User: The target is an MntA family adenylyltransferase, the antitoxin of a type VII toxin-antitoxin system from Lysinibacillus.

Target sequence: MQRNWQKVVVEKLATAVKPAFVIVFGYYARGSAREDSDLDIAYFADKPLSSYERFLLAGEIAQACNVDIDLVDMKTVDTVFAAQIFSSGMVIDR

Starting nanobody: QVQLVESGGGLVQAGGSLRLSCAASGSISGFRYMGWYRQAPGKQRELVAAIKSSGETVYADSVKGRFTLSRDNAKNTVYLQMNSLKPEDTAVYYCNVRLREDYWGQGTQVTVSS

Here is the predicted structure of the unmutated complex.
Amino acid sequence: MQRNWQKVVVEKLATAVKPAFVIVFGYYARGSAREDSDLDIAYFADKPLSSYERFLLAGEIAQACNVDIDLVDMKTVDTVFAAQIFSSGMVIDR
Amino acid sequence: QVQLVESGGGLVQAGGSLRLSCAASGSISGFRYMGWYRQAPGKQRELVAAIKSSGETVYADSVKGRFTLSRDNAKNTVYLQMNSLKPEDTAVYYCNVRLREDYWGQGTQVTVSS
Repeated sequence: MQRNWQKVVVEKLATAVKPAFVIVFGYYARGSAREDSDLDIAYFADKPLSSYERFLLAGEIAQACNVDIDLVDMKTVDTVFAAQIFSSGMVIDR
Repeated sequence: QVQLVESGGGLVQAGGSLRLSCAASGSISGFRYMGWYRQAPGKQRELVAAIKSSGETVYADSVKGRFTLSRDNAKNTVYLQMNSLKPEDTAVYYCNVRLREDYWGQGTQVTVSS
């Protein structure tokens, strides 16, 4: 795992979509991540990305951070999942 | 370590069909992503299609409606059904699987003649 992974995630997303905010959720937000855990990242942005574009961006970030990335667009999730992300996530960019 | 066995490439006339397979083996299973990239001469390698372990799929716009990706988790195998092939689909097709890092196949040539 890249030491400055939060900075890398924020910079890559800023370049790609200029998000209003970025949230880490799941095991990394809870401090229970293992070496094989995904880094779960949610973002909110006005600029749309297709599922194809988001998959490629996730791969770019994963390579730069040396960790598997699950990249979630907050505009594409249902209300229950959004509430879970907001309630348990850690904001890393505002 | 991961070993990828690709099959199903070849020469086909425009409008024809091919089915690519890629079986992943070794001491690792449960890949997060499995899929296919392709590279035509003088071009960059591009994503064709990928499938997550959840079953969620993504496709390049150029292949939507013509190519279908499927996955057999029990066999760690991914299949790419390529229908209505066009000369512009001519490329070396590479199997790709990911757990923490990417693993790549040797590539299989697909040639579509007009």

What does the site look like?

Reply: It pairs a helical patch, target S51, Y52, R54, F55 and L56, with an acidic area: D36, D38 and D68 in loops, and D70 beside L71 in a strand. All structures and binding changes here are computed, not measured. Numbering runs sequentially along each chain, without an antibody scheme.

User: Binder R32, in CDR1, lies against target D38 and D68 and forms salt bridges with D38 and D70. Would you keep R32K or drop it?

Reply: Keep it; predicted binding improves, making this the baseline. Lysine bridges target D38 and D68, so its compact charged tip may fit that pair better. Binder K52 also gains contact with target F55, and binder R98 a bridge to D68, while binder Y33 loses a hydrogen bond to the target's I69 backbone.

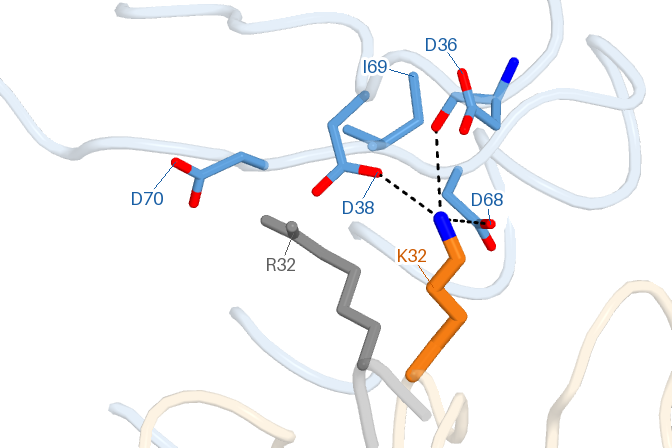
R32K, with the old side chain gray, the new one orange, and target D36, D38, D68, I69 and D70 blue. In every panel, a dashed line is a polar contact in that particular model; the text follows the consensus of the predictions, so the two can differ.

User: Binder V58 rests on target S51 and F55, binder Y59 grazes target Y52, and binder R98 bridges target D68. Are V58I, Y59H and R98I bad news together?

Reply: Yes, predicted binding suffers badly, and no reliable pose emerges. Isoleucine cannot make the salt bridge, a plausible cause, though no edit is isolated.

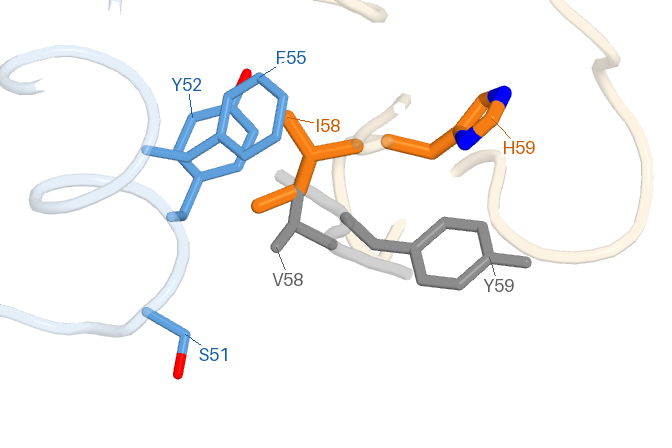
V58I and Y59H beside target S51, Y52 and F55.

User: Suppose K32T, A50S and R98K are introduced. Binder K32 and R98 pair with target aspartates, and binder A50 touches target F55. What happens?

Reply: Binding is expected to weaken sharply, with no dependable placement. Threonine removes a charge and serine puts a hydroxyl beside a hydrophobic ring; either could hurt.

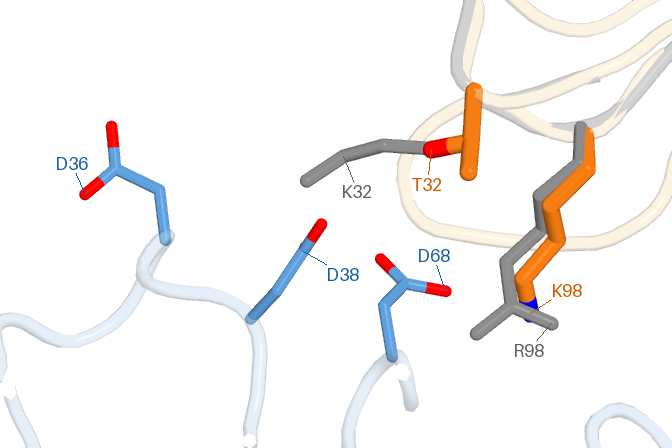
K32T and R98K, overlaid on the baseline pose, near target D36, D38 and D68.

User: Binder E56 brushes target S51, binder V58 meets the helix, and binder R98 pairs with target D68. Keep or drop E56R with V58I and R98K?

Reply: Drop it; modelled binding falls steeply, leaving no trustworthy contacts. V58I and R98K each recur from a poor design, so extra bulk or shorter reach may matter, but so may the charge reversal.

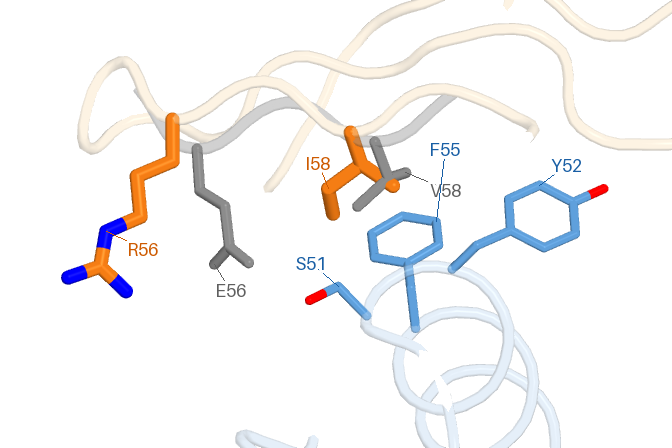
V58I and E56R beside target S51, Y52 and F55.

User: Are M34L, Y59Q and R98H bad news? Binder M34 has no stable target contact, while Y59 skims target Y52 and R98 bridges target D68.

Reply: No, good news: predicted binding rises, and all three enter the baseline. Binder H98 lies against target D68 and hydrogen-bonds to it, perhaps compensating for the salt bridge. Binder L34 and Q59 add no contacts, and the credit cannot be divided.

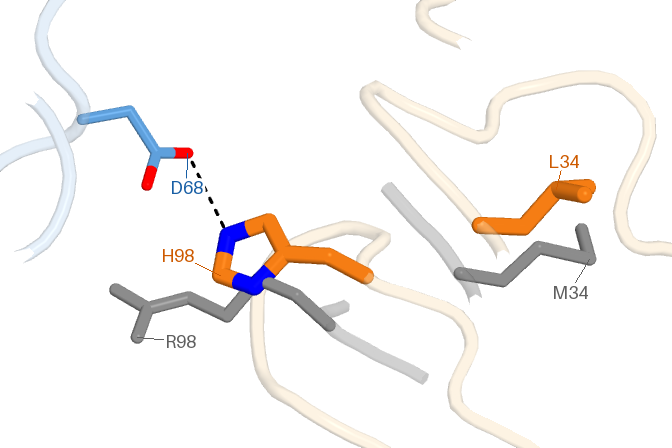
R98H and M34L, with target D68.

User: Binder V58, in CDR2, now contacts target S51, Y52 and F55. What happens with V58A?

Reply: Probably little change in modelled binding, so valine stays. Alanine loses S51 but still reaches both target rings, suggesting that a small nonpolar group is enough.

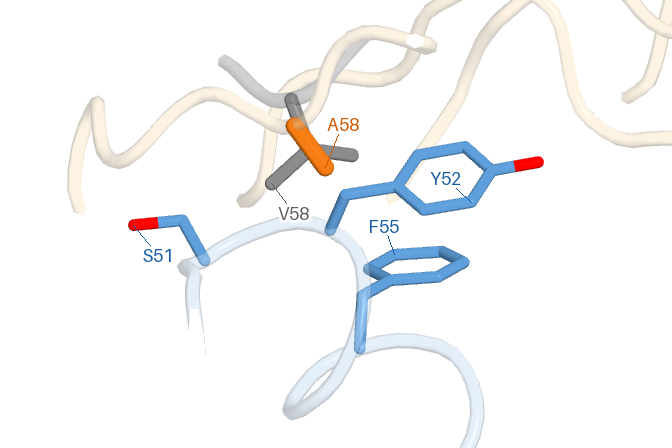
V58A beside target S51, Y52 and F55.

User: Binder K32 bridges target D38 and D68; binder L34 and T57 lack steady contacts. Would you keep K32R, L34M and T57I?

Reply: Either way; predicted binding hardly shifts, and the baseline stands. Arginine preserves both bridges, which may explain the tolerance. It also leans on target D68, while binder H98 loses its packing there and binder V58 loses target Y52.

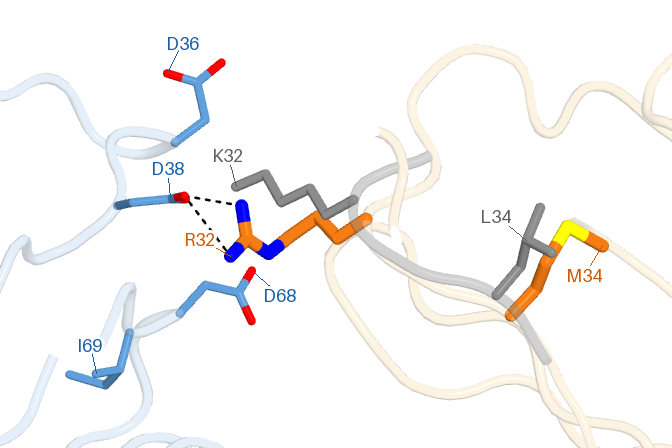
K32R and L34M, with target D36, D38, D68 and I69.

User: Binder Y33, in CDR1, sits against target F55. Is Y33E bad news?

Reply: Yes, computed binding suffers greatly, and the pose becomes uncertain. This lone edit replaces an aromatic ring with a carboxylate, probably a poor partner for phenylalanine and unwelcome near an acidic surface.

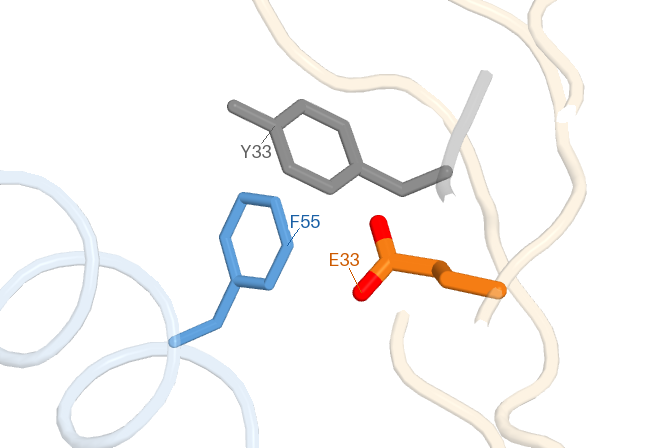
Y33E beside target F55.

User: Binder S29 makes no lasting target contact. What would S29A do?

Reply: Very little to predicted binding, and it isn't carried forward. Alanine makes no steady contact either, so the hydroxyl seems dispensable.

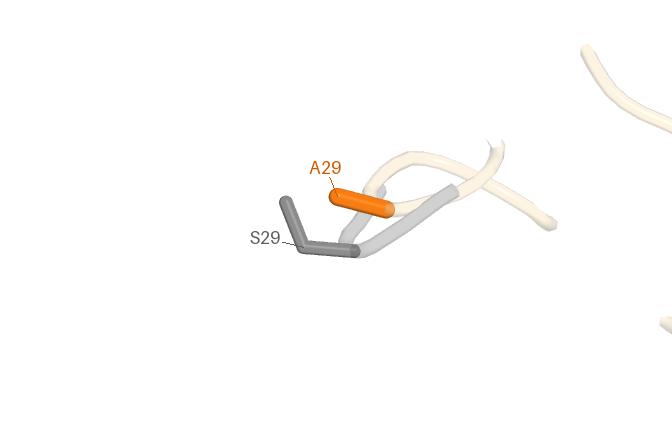
S29A, with no target residue close enough to draw.

User: Binder Y33 and V58 both touch target F55, and binder L99 grazes target D68. Keep or drop Y33S, V58Y and L99I?

Reply: Drop them; predicted binding is far worse, with no convincing pose. Removing one ring and adding another where valine fits may spoil the packing around F55.

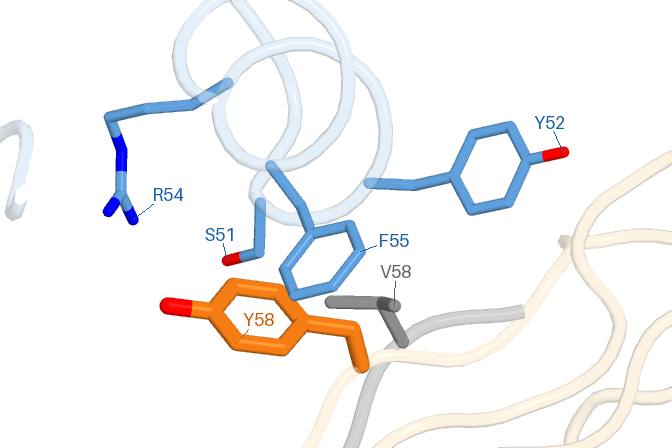
V58Y beside target S51, Y52, R54 and F55.

User: Binder K32 bridges target D38 and D68, binder V58 rests on the helix, and binder H98 hydrogen-bonds to D68. Are K32I, V58L and H98A bad news?

Reply: Yes, modelled binding drops heavily, and the nanobody has no clear placement. Losing two polar partners for the aspartates is a likely cause, though leucine's bulk may contribute.

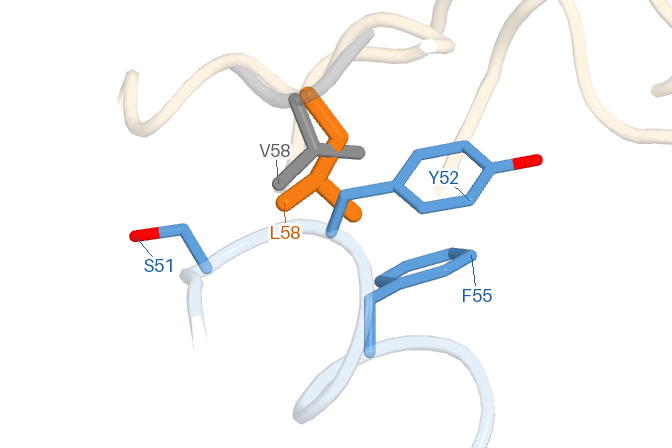
V58L, overlaid on the baseline pose, near target S51, Y52 and F55.

User: Suppose Y33V, K52S and R100Y go in. Binder Y33 and K52 contact target F55, while binder R100 has no steady partner. What follows?

Reply: Binding is predicted to weaken greatly. No reliable pose shows why, but two shorter side chains could leave F55 poorly covered.

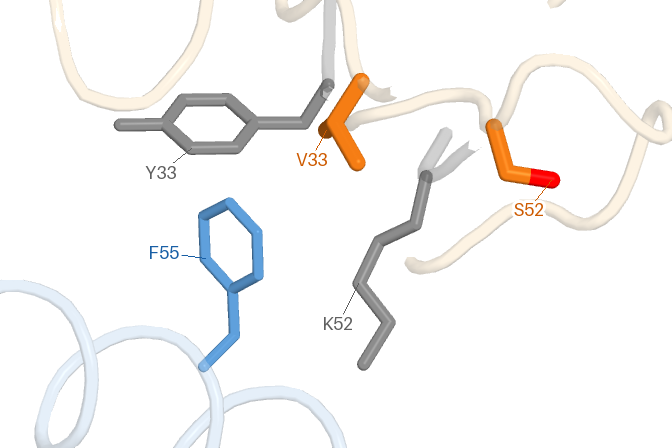
Y33V and K52S, overlaid on the baseline pose, near target F55.

User: Would you keep Y33S, E56N and R100S? Binder Y33 meets target F55, binder E56 skims target S51 and R54, and binder R100 remains unpaired.

Reply: Drop them; computed binding is much poorer, without a settled pose. Losing the tyrosine ring is again a suspect, although the other edits cannot be cleared.

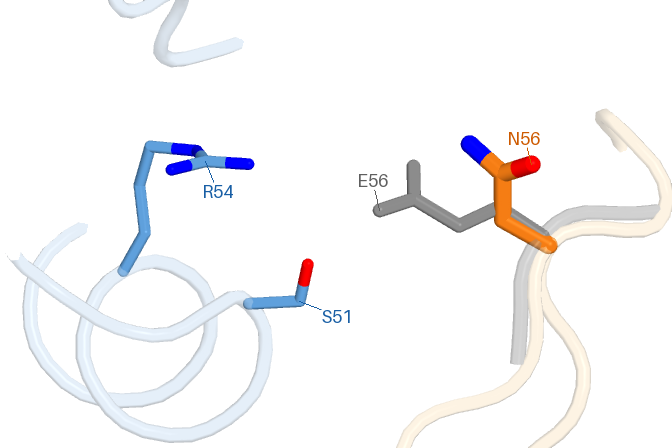
E56N, overlaid on the baseline pose, near target S51 and R54.

User: Binder T57 lacks a steady contact, Q59 brushes target Y52, and H98 touches and hydrogen-bonds to target D68. Are T57L, Q59Y and H98R bad news?

Reply: No, predicted binding rises, and this becomes the baseline. Binder R98 regains its bridge to target D68, while binder L57 and Y59 only graze target S51 and Y52, respectively. Binder K52 gains a bridge to target D70, though it also nears the like-charged target R54. Better charge pairing may help, but no single edit earns the credit.

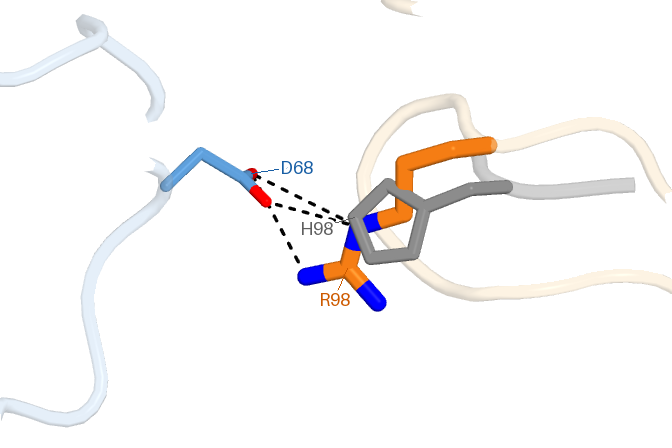
H98R beside target D68.

User: Binder Y59 only just reaches target Y52. What happens with Y59F?

Reply: Predicted binding stays about level, so tyrosine remains. Phenylalanine makes the same glancing contact, suggesting the hydroxyl adds little.

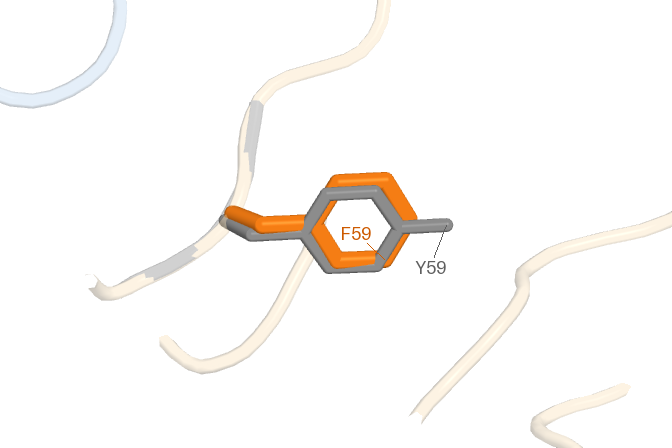
Y59F, with no target residue close enough to draw.

User: Binder K32 now bridges target D38 and D68 and hydrogen-bonds to the target's D36 backbone. Binder A50 and V58 touch target F55. Keep or drop K32H, A50D and V58S?

Reply: Drop them; expected binding suffers severely, with no credible pose. Mostly neutral histidine probably serves the aspartates poorly, while aspartate and serine make the surface facing F55 more polar.

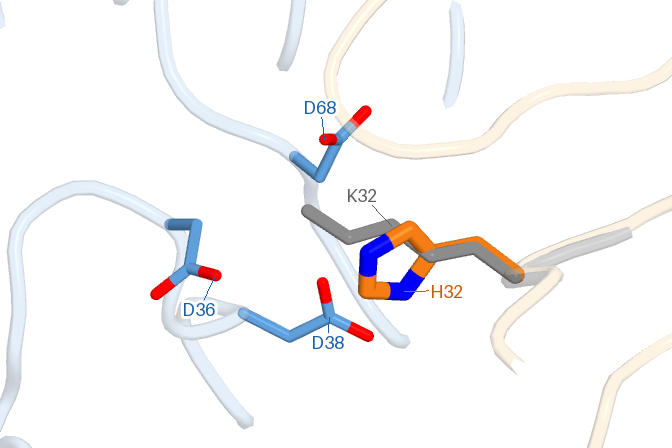
K32H, overlaid on the baseline pose, near target D36, D38 and D68.

User: Which design comes out best overall?

Reply: The one carrying R32K, M34L and T57L relative to the start. Its predicted binding is far better than the starting design's, with moderate confidence in the interface. Direct contacts don't explain what the two leucines contribute.

Final sequence: QVQLVESGGGLVQAGGSLRLSCAASGSISGFKYLGWYRQAPGKQRELVAAIKSSGELVYADSVKGRFTLSRDNAKNTVYLQMNSLKPEDTAVYYCNVRLREDYWGQGTQVTVSS

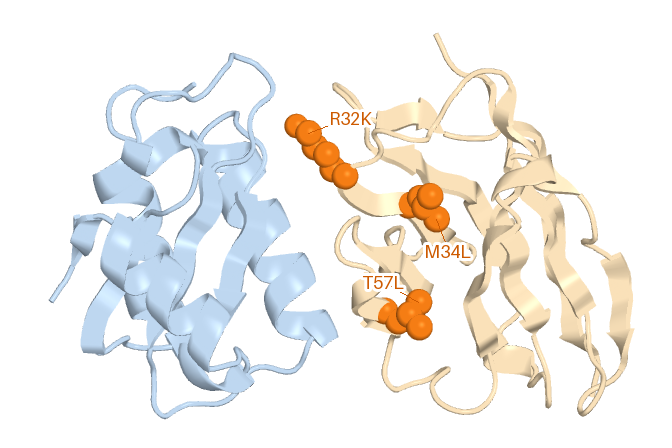
The final complex, target pale blue and binder pale orange, with side chains that differ from the start as orange spheres.

User: What does this target want from a binder?

Reply: The predictions favor positive side chains facing its aspartates: binder K32 at target D38 and D68, binder K52 at target D70, and CDR3's R98 and R100 at target D68 and D36, respectively. Lysine beats arginine at binder position 32 as a single edit, though arginine is tolerated in another combination. Histidine can also serve at 98.

On the helix, they favor nonpolar cover for target Y52, F55 and L56, shared among binder Y33, A50, a valine or alanine at 58, and framework L47 and A60. Binder E56 adds a hydrogen bond to target S51 and a salt bridge to target R54.

They disfavor replacing binder Y33, most clearly with glutamate. Combined edits also argue, less directly, against losing the charge at binder position 32, enlarging 58, or making 50 polar.